Scientist: Which surface of the target, a nitrite transporter from Pseudomonadaceae, does this antibody Fv cover?

The target is: MNIDKYTLGAYVEGGRLWPHVDCYGLVLEVRRDLGLPDWPEWAEMRKADGGFARACEEMIQTSVTRCAAEHGAVAAAYRGRVQDHVAIVLEVAGALEVLEINPKRNVSLTPLRRFERRFSRVEYYR

The starting design is: VH: EVQLVQSGAEVKKPGASVKVSCKASGYNIKNHIMHWVRQAPGQGLEWIGYIYPGEGITTYRRKFQGRVTMTADTSTSTVYMELSSLRSEDTAVYYCARRISLLRDNGRSYWGQGTLVTVSS VL: DVQVTQSPSSLSASVGDRVTITCRSSQSEDEDSIFNRLSWYLHKPGKAPQLLIYEVSKRASGVPDRFSGSGSGTDFTLTISSLQPEDFATYYCQQDYAGKWTFGQGTKVEIK

Here is the predicted structure of the unmutated complex.
């Protein structure tokens, strides 16, 4: 896994075209690189109008399988009742890390437990 | 072993173009980002842009946008930087430099030897 | 656009002195927001830049222990604990943000 590729990412709200992506756009690019099945692009979904949260909830209920935190799992992160963020779990040098992109921090790779402490609830899906 | 060997010095007239090559050995250029940096006489280091050959991505510093083109030939393991509409202030030593990999380089940095480009009338 | 401001622009020091060079990024941030890839280079006329420090504080391969890097947020420091005659050079900090490189203006270290 070439982590250096992902550090070229630049946050763009609603972005789906590498390297200009939002949190979900990054997940899609990593899934493609891992050879995992394609997920919907949701090109018109935005966090600010609640569209992203609604699309995520619909997908959770219909299309994906809940799993443990594992390599390739998507982390769905919540702040209170709102699905706020997605990221992807990668095994790096024998440890589970979470790869994510945010407007301010841009791309980061953090230990799983440190990522989980930032949110009220994190669930994992494949 | 990783080496970056650049093309030789060039003398150009204003308005011309120059194409500097950087031949890489010891690794696959598709897997790494290559930067170009220059230093004009009496000046500091100035980033020009990068190319990521494996992804087909290029990014240029704004001041060079429209005058610089970076390309790669994976069959010859060579990266190129072409600068057009040359001015006297483009006189500089031009370097290629491989971006430091977070997991693979173990604190090693690879730079070409530099190519002097002189622009004079 | 990220701006990187380096201080001082030049300094004079004697062999054995402790030298400190600072680097400040124009990107303001909370203490947990960004780990930018910040490096320090040594540059002598006629030679390619030589990496001293990468990832803020990691010493590059073959670089003597007298060189150290530190910092967080927007403020970063290169320290040479005991200046040697071969350390007479110009020093640059360099930030890599989303693959875009920004160099500081440089610090010329001259031996008294």
């Amino acid at each position: 896994m070439n982590i250096d590729k992902y550090t070229l990412g630049a946050y763009v709200e609603g972005g789906r075209l590498w390297p200009h992506v939002d949190c979900y756009g990054l997940v899609l690019e990593v899934r493609r690189d891992l050879g995992l099945p394609d997920w919907p692009e949701w090109a018109e979904m935005r966090k600010a109008d609640g569209g992203f949260a609604r699309a995520c909830e619909e997908m959770i209920q219909t299309s994906v399988t809940r799993c443990a935190a594992e390599h390739g799992a998507v982390a769905a992160a919540y702040r209170g009742r709102v699905q706020d963020h997605v990221a992807i779990v990668l095994e790096v040098a024998g440890a589970l890390e979470v790869l994510e992109i945010n407007p301010k921090r841009n791309v980061s790779l953090t230990p799983l437990r440190r990522f989980e402490r930032r949110f009220s609830r994190v669930e994992y899906y494949r | 072993e990783v080496q970056l060997v650049q093309s030789g010095a060039e003398v150009k007239k204003p308005g011309a173009s120059v194409k500097v090559s950087c031949k890489a050995s010891g690794y696959n250029i598709k897997n790494h980002i290559m930067h170009w940096v220059r230093q004009a006489p009496g000046q500091g280091l100035e980033w020009i842009g990068y190319i990521y050959p494996g992804e087909g991505i290029t990014t240029y510093r704004r001041k060079f946008q429209g005058r610089v083109t970076m390309t790669a030939d994976t069959s010859t393991s060579t990266v190129y930087m072409e600068l057009s509409s040359l001015r006297s202030e483009d006189t500089a030593v031009y370097y290629c430099a491989r971006r430091i990999s977070l997991l693979r380089d173990n604190g090693r940095s690879y730079w070409g030897q530099g190519t002097l480009v002189t622009v004079s009338s | 656009d990220v701006q990187v401001t380096q201080s001082p622009s030049s300094l004079s020091a004697s062999v054995g002195d402790r030298v400190t060079i600072t680097c400040r990024s124009s990107q303001s941030e909370d203490e947990d927001s960004i780990f930018n890839r910040l490096s320090w280079y040594l540059h002598k006329p006629g030679k390619a830049p030589q990496l001293l420090i990468y990832e803020v504080s990691k010493r590059a391969s073959g670089v003597p222990d007298r060189f150290s890097g530190s910092g967080s947020g927007t403020d970063f420091t290169l320290t040479i604990s005991s200046l040697q005659p071969e350390d007479f050079a110009t020093y640059y900090c360099q930030q890599d943000y989303a693959g875009k490189w920004t160099f500081g203006q440089g610090t010329k270290v001259e031996i008294k």

Colleague: Mainly an N-terminal helix, with charged D4 and K5 beside I3, T7 and L8, plus the region around loop residue N106. Every structure and binding verdict here is computed from a modelled interface, not measured. Binder residues carry VH or VL, target residues have no prefix, and numbering is sequential along each chain. Each trial builds on the best design so far, the reference.

Scientist: Give me a call on VH I33V: keep, cut, or indifferent?

Colleague: Keep; predicted binding improves, making this the reference. The CDR-H1 residue still rests against L8, and VH I57 gains contact with P19. Trimming one carbon may let the neighbouring loop settle closer.

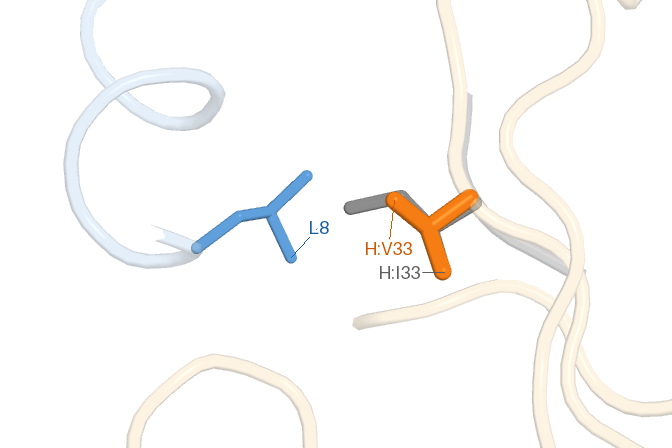
VH I33V beside L8, with the old side chain gray, the new one orange and target residues blue. The close-ups each come from a single predicted structure, whose polar contacts are dashed; some don't hold up in repeat predictions, and the text doesn't count them.

Scientist: Does VH L102S/VL S33Q strengthen, weaken or preserve binding?

Colleague: Preserves it, by this prediction, so the reference stands. In CDR-H3, VH 102 loses its backbone hydrogen bond to D4. In CDR-L1, VL 33 trades a hydrogen bond to the L109 backbone for glancing contacts, and VL F35 leaves S108. The contacts don't explain why these losses are tolerated.

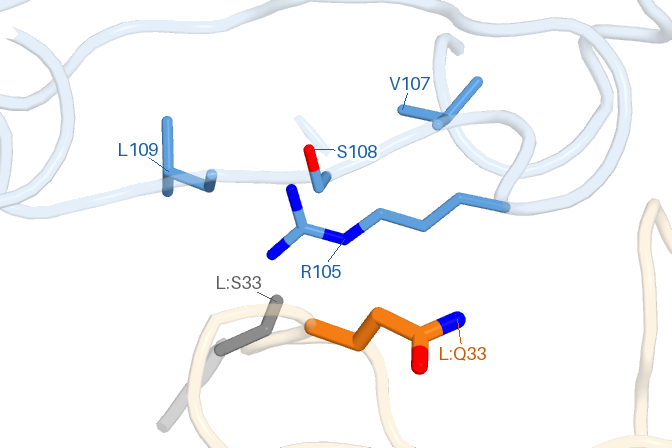
VL S33Q with R105, V107, S108 and L109.

Scientist: How's binding affected by VH S101D?

Colleague: It isn't, really, in the model, and serine stays. Its CDR-H3 hydrogen bond to D4 gives way to contact between like charges, and VH N31 loses a backbone bond to N2. A new hydrogen bond from VL R37 to T7 may compensate.

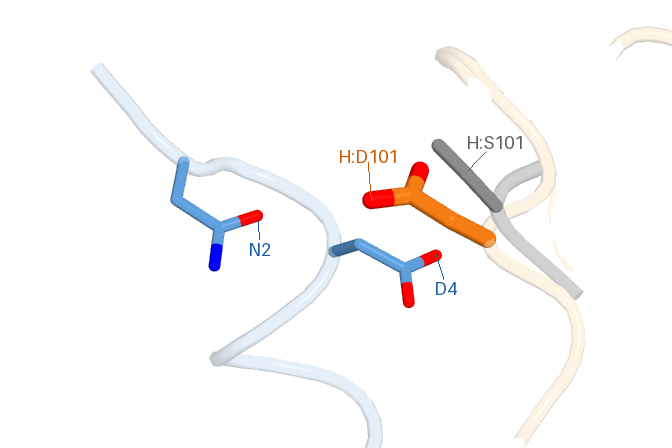
VH S101D near N2 and D4.

Scientist: Keep or cut VL A98L?

Colleague: Cut; predicted binding worsens. This CDR-L3 alanine only grazes T7, L8, G9 and N106. Leucine presses against T7, N106 and V107, but VL Y97 loses its contact with N106, suggesting that the bulk displaces a useful neighbour.

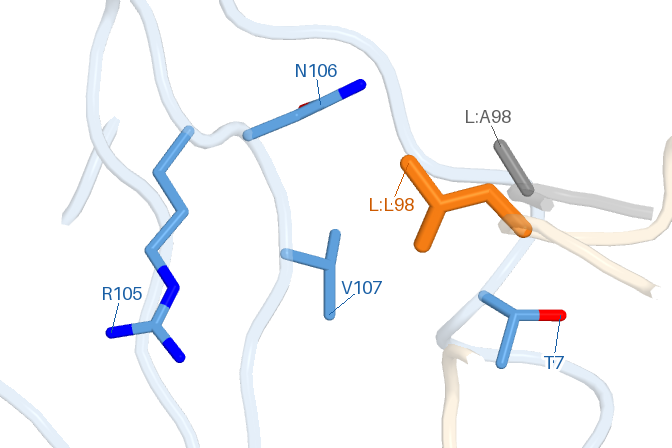
VL A98L near T7, N106 and V107, with the old binder laid onto the new pose.

Scientist: What's your best estimate for VH S101P?

Colleague: It preserves predicted binding, leaving the reference unchanged. Proline has no hydroxyl to offer D4 and only brushes it, so the serine's hydrogen bond looks dispensable.

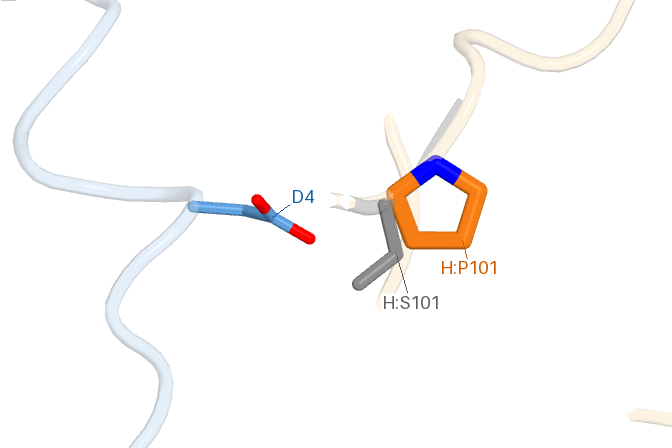
VH S101P beside D4.

Scientist: How's binding affected by VH H32Y/VH I57L?

Colleague: Positively, as modelled, and both join the reference. Neither ring at VH 32 in CDR-H1 holds a steady target contact, while VH 57 in CDR-H2 lies against P19 before and after. Leucine might fit that proline better, but the contacts don't explain the gain, and neither replacement can be credited alone.

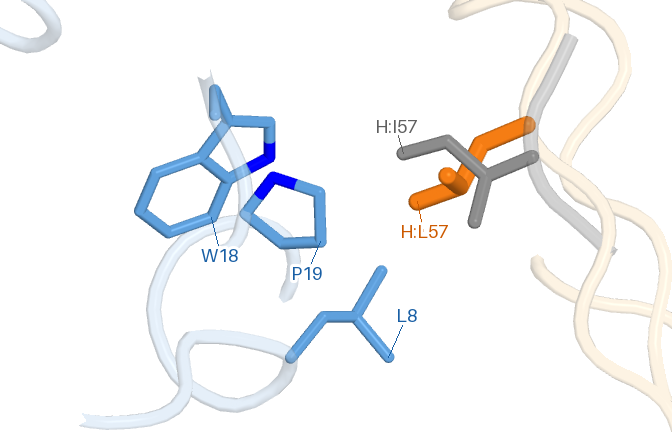
VH I57L with L8, W18 and P19.

Scientist: Your call on VH L102N?

Colleague: Indifferent; predicted binding is flat, and leucine stays. Like serine earlier, asparagine gives up the backbone hydrogen bond to D4, which suggests the interface can spare it.

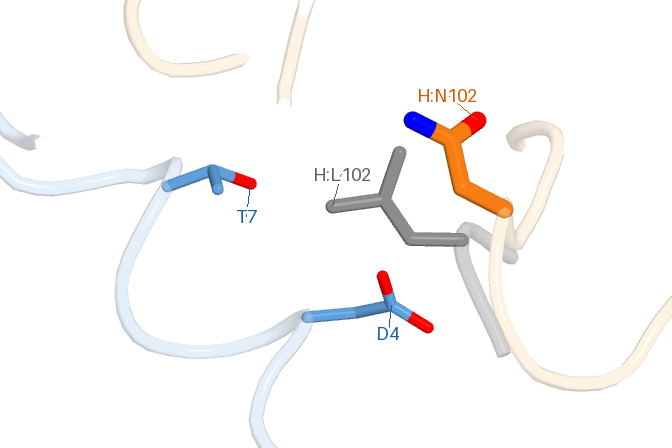
VH L102N near D4 and T7.

Scientist: Would VL A98Y strengthen, weaken or preserve binding?

Colleague: Weaken it greatly, by this prediction, so it is dropped. Tyrosine lies against T7 and V107 and hydrogen-bonds to the backbones of R105 and V107, well beyond alanine's light touch. Those gains don't explain the result; perhaps accommodating the ring strains the fit.

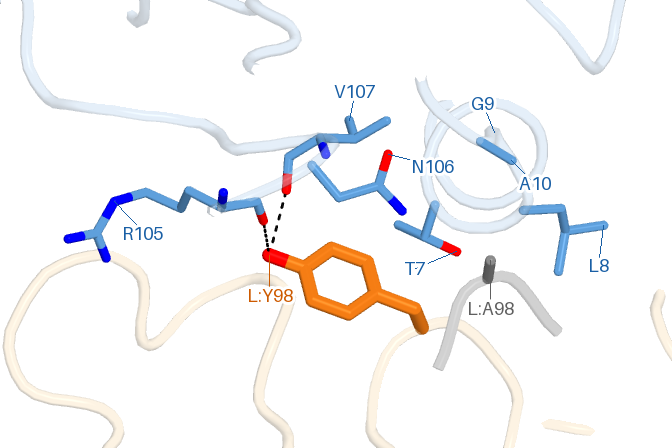
VL A98Y among T7, L8, R105, N106 and V107.

Scientist: How does binding respond to VH S101R?

Colleague: Hardly at all in the model, so the reference holds. Arginine replaces the hydrogen bond to D4 with one to N2 and leans on both. Meanwhile VH R104 loses its own N2 bond and its D4 salt bridge, so one arginine may simply stand in for another.

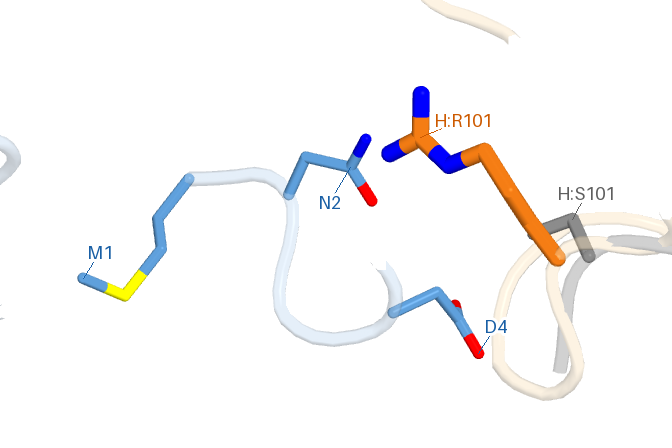
VH S101R with M1, N2 and D4.

Scientist: Keep, cut, or indifferent on VH L103Y/VL D30T?

Colleague: Indifferent; computed binding is level, and neither is carried forward. Tyrosine in CDR-H3 covers the same hydrophobic pair as leucine, I3 and V92. Threonine in CDR-L1 forfeits the salt bridge to R105, possibly offset by VL R37 bonding to T7.

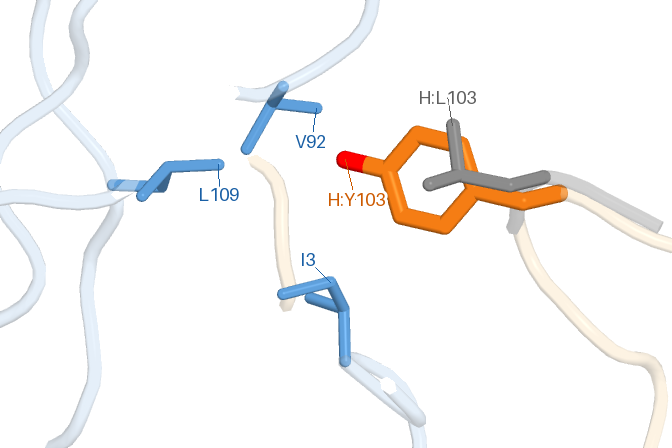
VH L103Y with I3, V92 and L109.

Scientist: Could you estimate the effect of VH I100K?

Colleague: It weakens predicted binding and is discarded. Isoleucine only skims D4, and lysine has no steady contact. Yet VH R99 loses hydrogen bonds to T7 and the D4 backbone, and VH L102 loses its bond to D4, although salt bridges form elsewhere. The isoleucine probably supports the shape of CDR-H3.

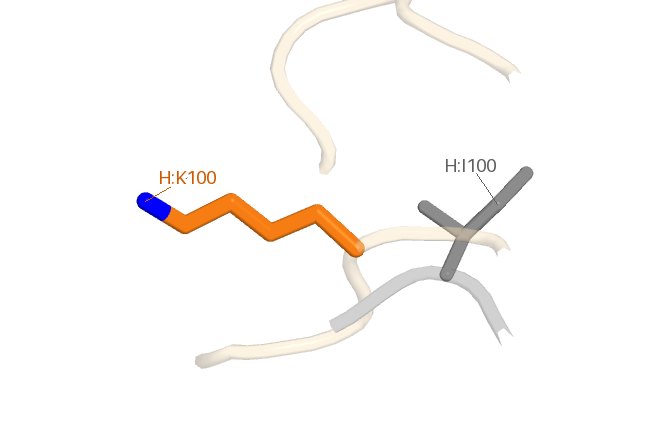
VH I100K, with no target residue close enough to draw.

Scientist: How's binding affected by VH S101D/VH R104K?

Colleague: It isn't appreciably, as predicted, and the reference remains. Aspartate again sits against the like-charged D4, and lysine abandons arginine's bonds to N2 and D4. VH R99 swaps its bond to the D4 backbone for a salt bridge, which, with new hydrogen bonds from VL Q27 and VL R37, may balance things.

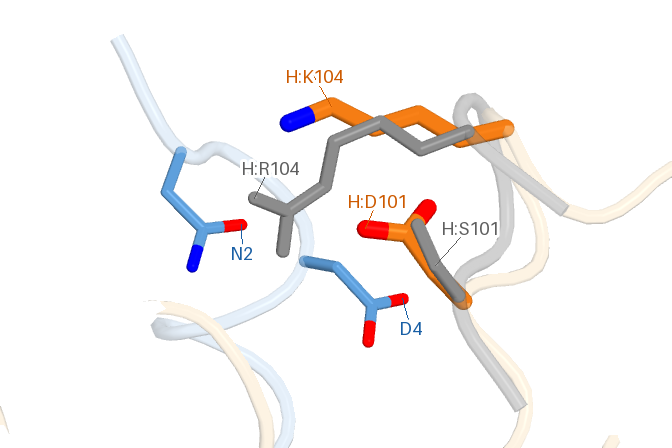
VH S101D/VH R104K near N2 and D4.

Scientist: Give me a call on VL Y97W.

Colleague: Indifferent; modelled binding is flat, so tyrosine stays. The larger CDR-L3 ring keeps N106 and also reaches R105, apparently adding little to what tyrosine supplies.

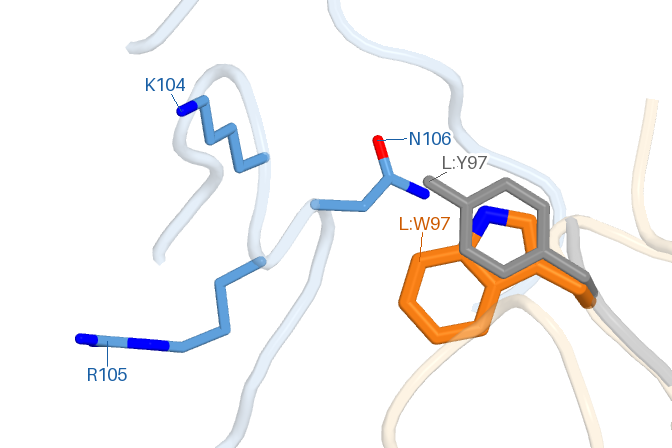
VL Y97W beside K104, R105 and N106.

Scientist: Does VH N28T/VH E55D strengthen, weaken or preserve binding?

Colleague: Preserves it, by the computed estimate; neither is adopted. VH 28 in CDR-H1 has no steady contact either way. In CDR-H2, the shorter acid loses the K5 salt bridge but also escapes the like charge of E29, and these effects may cancel.

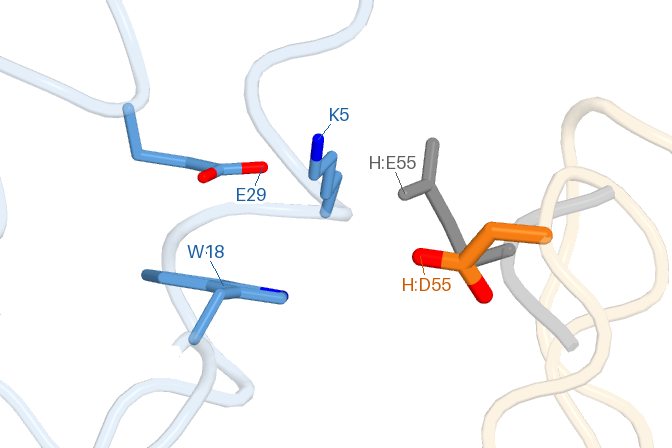
VH E55D with K5, W18 and E29.

Scientist: How's binding affected by VL F35S?

Colleague: Positively, in the prediction, and this becomes the reference. The CDR-L1 phenylalanine spreads across I3, T7, L99 and V107 through L109. Serine retains T7 and V107 and adds hydrogen bonds to N106 and the V107 backbone. VL D32 gains a salt bridge to R105 and VH L102 meets T7, though VH loses three hydrogen bonds around N2 and D4. A small polar residue plausibly lets the loop seat better along the target's strand.

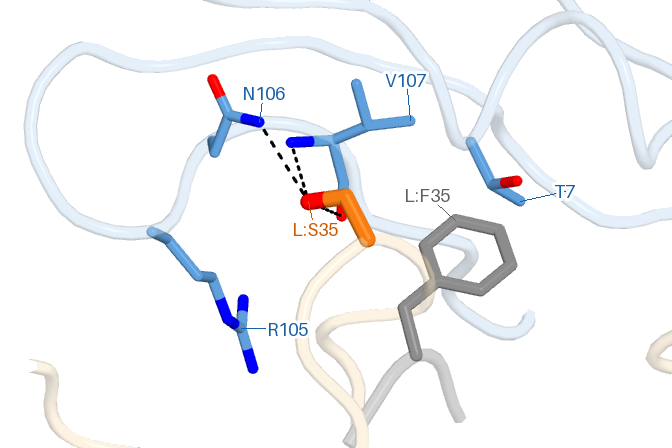
VL F35S near T7, R105, N106 and V107, with the old binder laid onto the new pose.

Scientist: Keep or cut VL A98W?

Colleague: Cut; predicted binding worsens sharply. Where alanine makes only faint contacts, tryptophan presses on A10 and N106, and VL Y97 loses N106, as it does with leucine. Limited room would account for all the larger residues tried here.

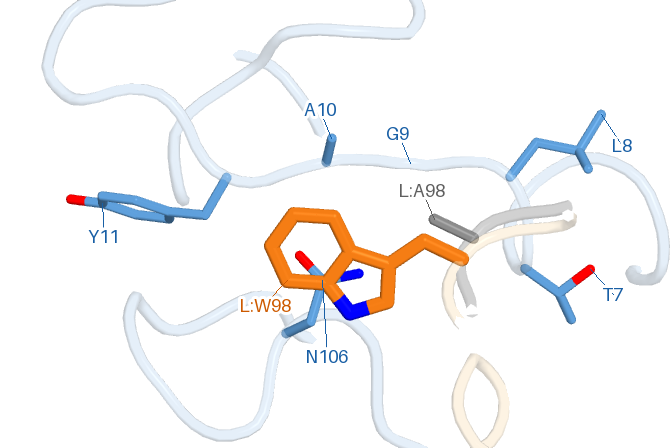
VL A98W among T7, L8, A10, Y11 and N106.

Scientist: Your best estimate for VH Y50L?

Colleague: It weakens modelled binding, so tyrosine is retained. The CDR-H2 ring rests on L8, which leucine scarcely reaches, and VL D32 also loses its packing against R105. The ring's reach seems to matter.

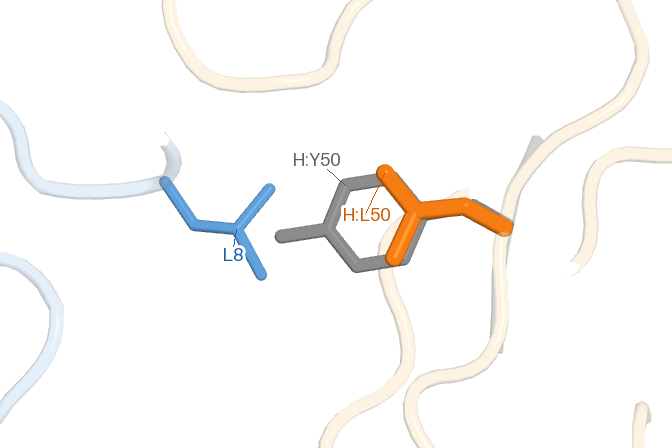
VH Y50L beside L8.

Scientist: Which design comes out best overall?

Colleague: The one carrying VH I33V/VH H32Y/VH I57L/VL F35S. Its predicted binding is far better than the starting design's, and its interface is modelled with confidence.

Its sequence is: VH: EVQLVQSGAEVKKPGASVKVSCKASGYNIKNYVMHWVRQAPGQGLEWIGYIYPGEGLTTYRRKFQGRVTMTADTSTSTVYMELSSLRSEDTAVYYCARRISLLRDNGRSYWGQGTLVTVSS VL: DVQVTQSPSSLSASVGDRVTITCRSSQSEDEDSISNRLSWYLHKPGKAPQLLIYEVSKRASGVPDRFSGSGSGTDFTLTISSLQPEDFATYYCQQDYAGKWTFGQGTKVEIK

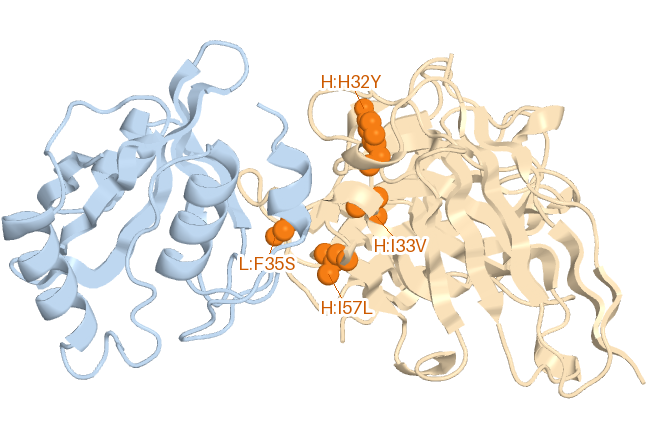
The whole final complex, with the target pale blue, the binder pale orange and side chains that differ from the start as orange spheres.

Scientist: So what does this target want from a binder?

Colleague: The predictions favor close hydrophobic cover on and around the helix: VH V33, VH Y50 and VH Y52 on L8, VH L57 on P19, and leucine or tyrosine at VH 103 on I3 and V92. VH R99 supplies a hydrogen bond to T7, probably supported by the hydrophobic VH I100.

Along R105 to L109, they favor a small hydrogen-bonding side chain at VL 35. In that arrangement VL I34 pairs with the V107 backbone, the acids VL D30 and VL D32 meet R105, and an aromatic at VL 97 covers N106. VH 101 and VH 102 tolerate varied side chains without gain.

They disfavor lysine at VH 100, trading the VH Y50 ring for leucine and, above all, bulk at VL 98, where alanine outperforms larger residues that touch the target more firmly.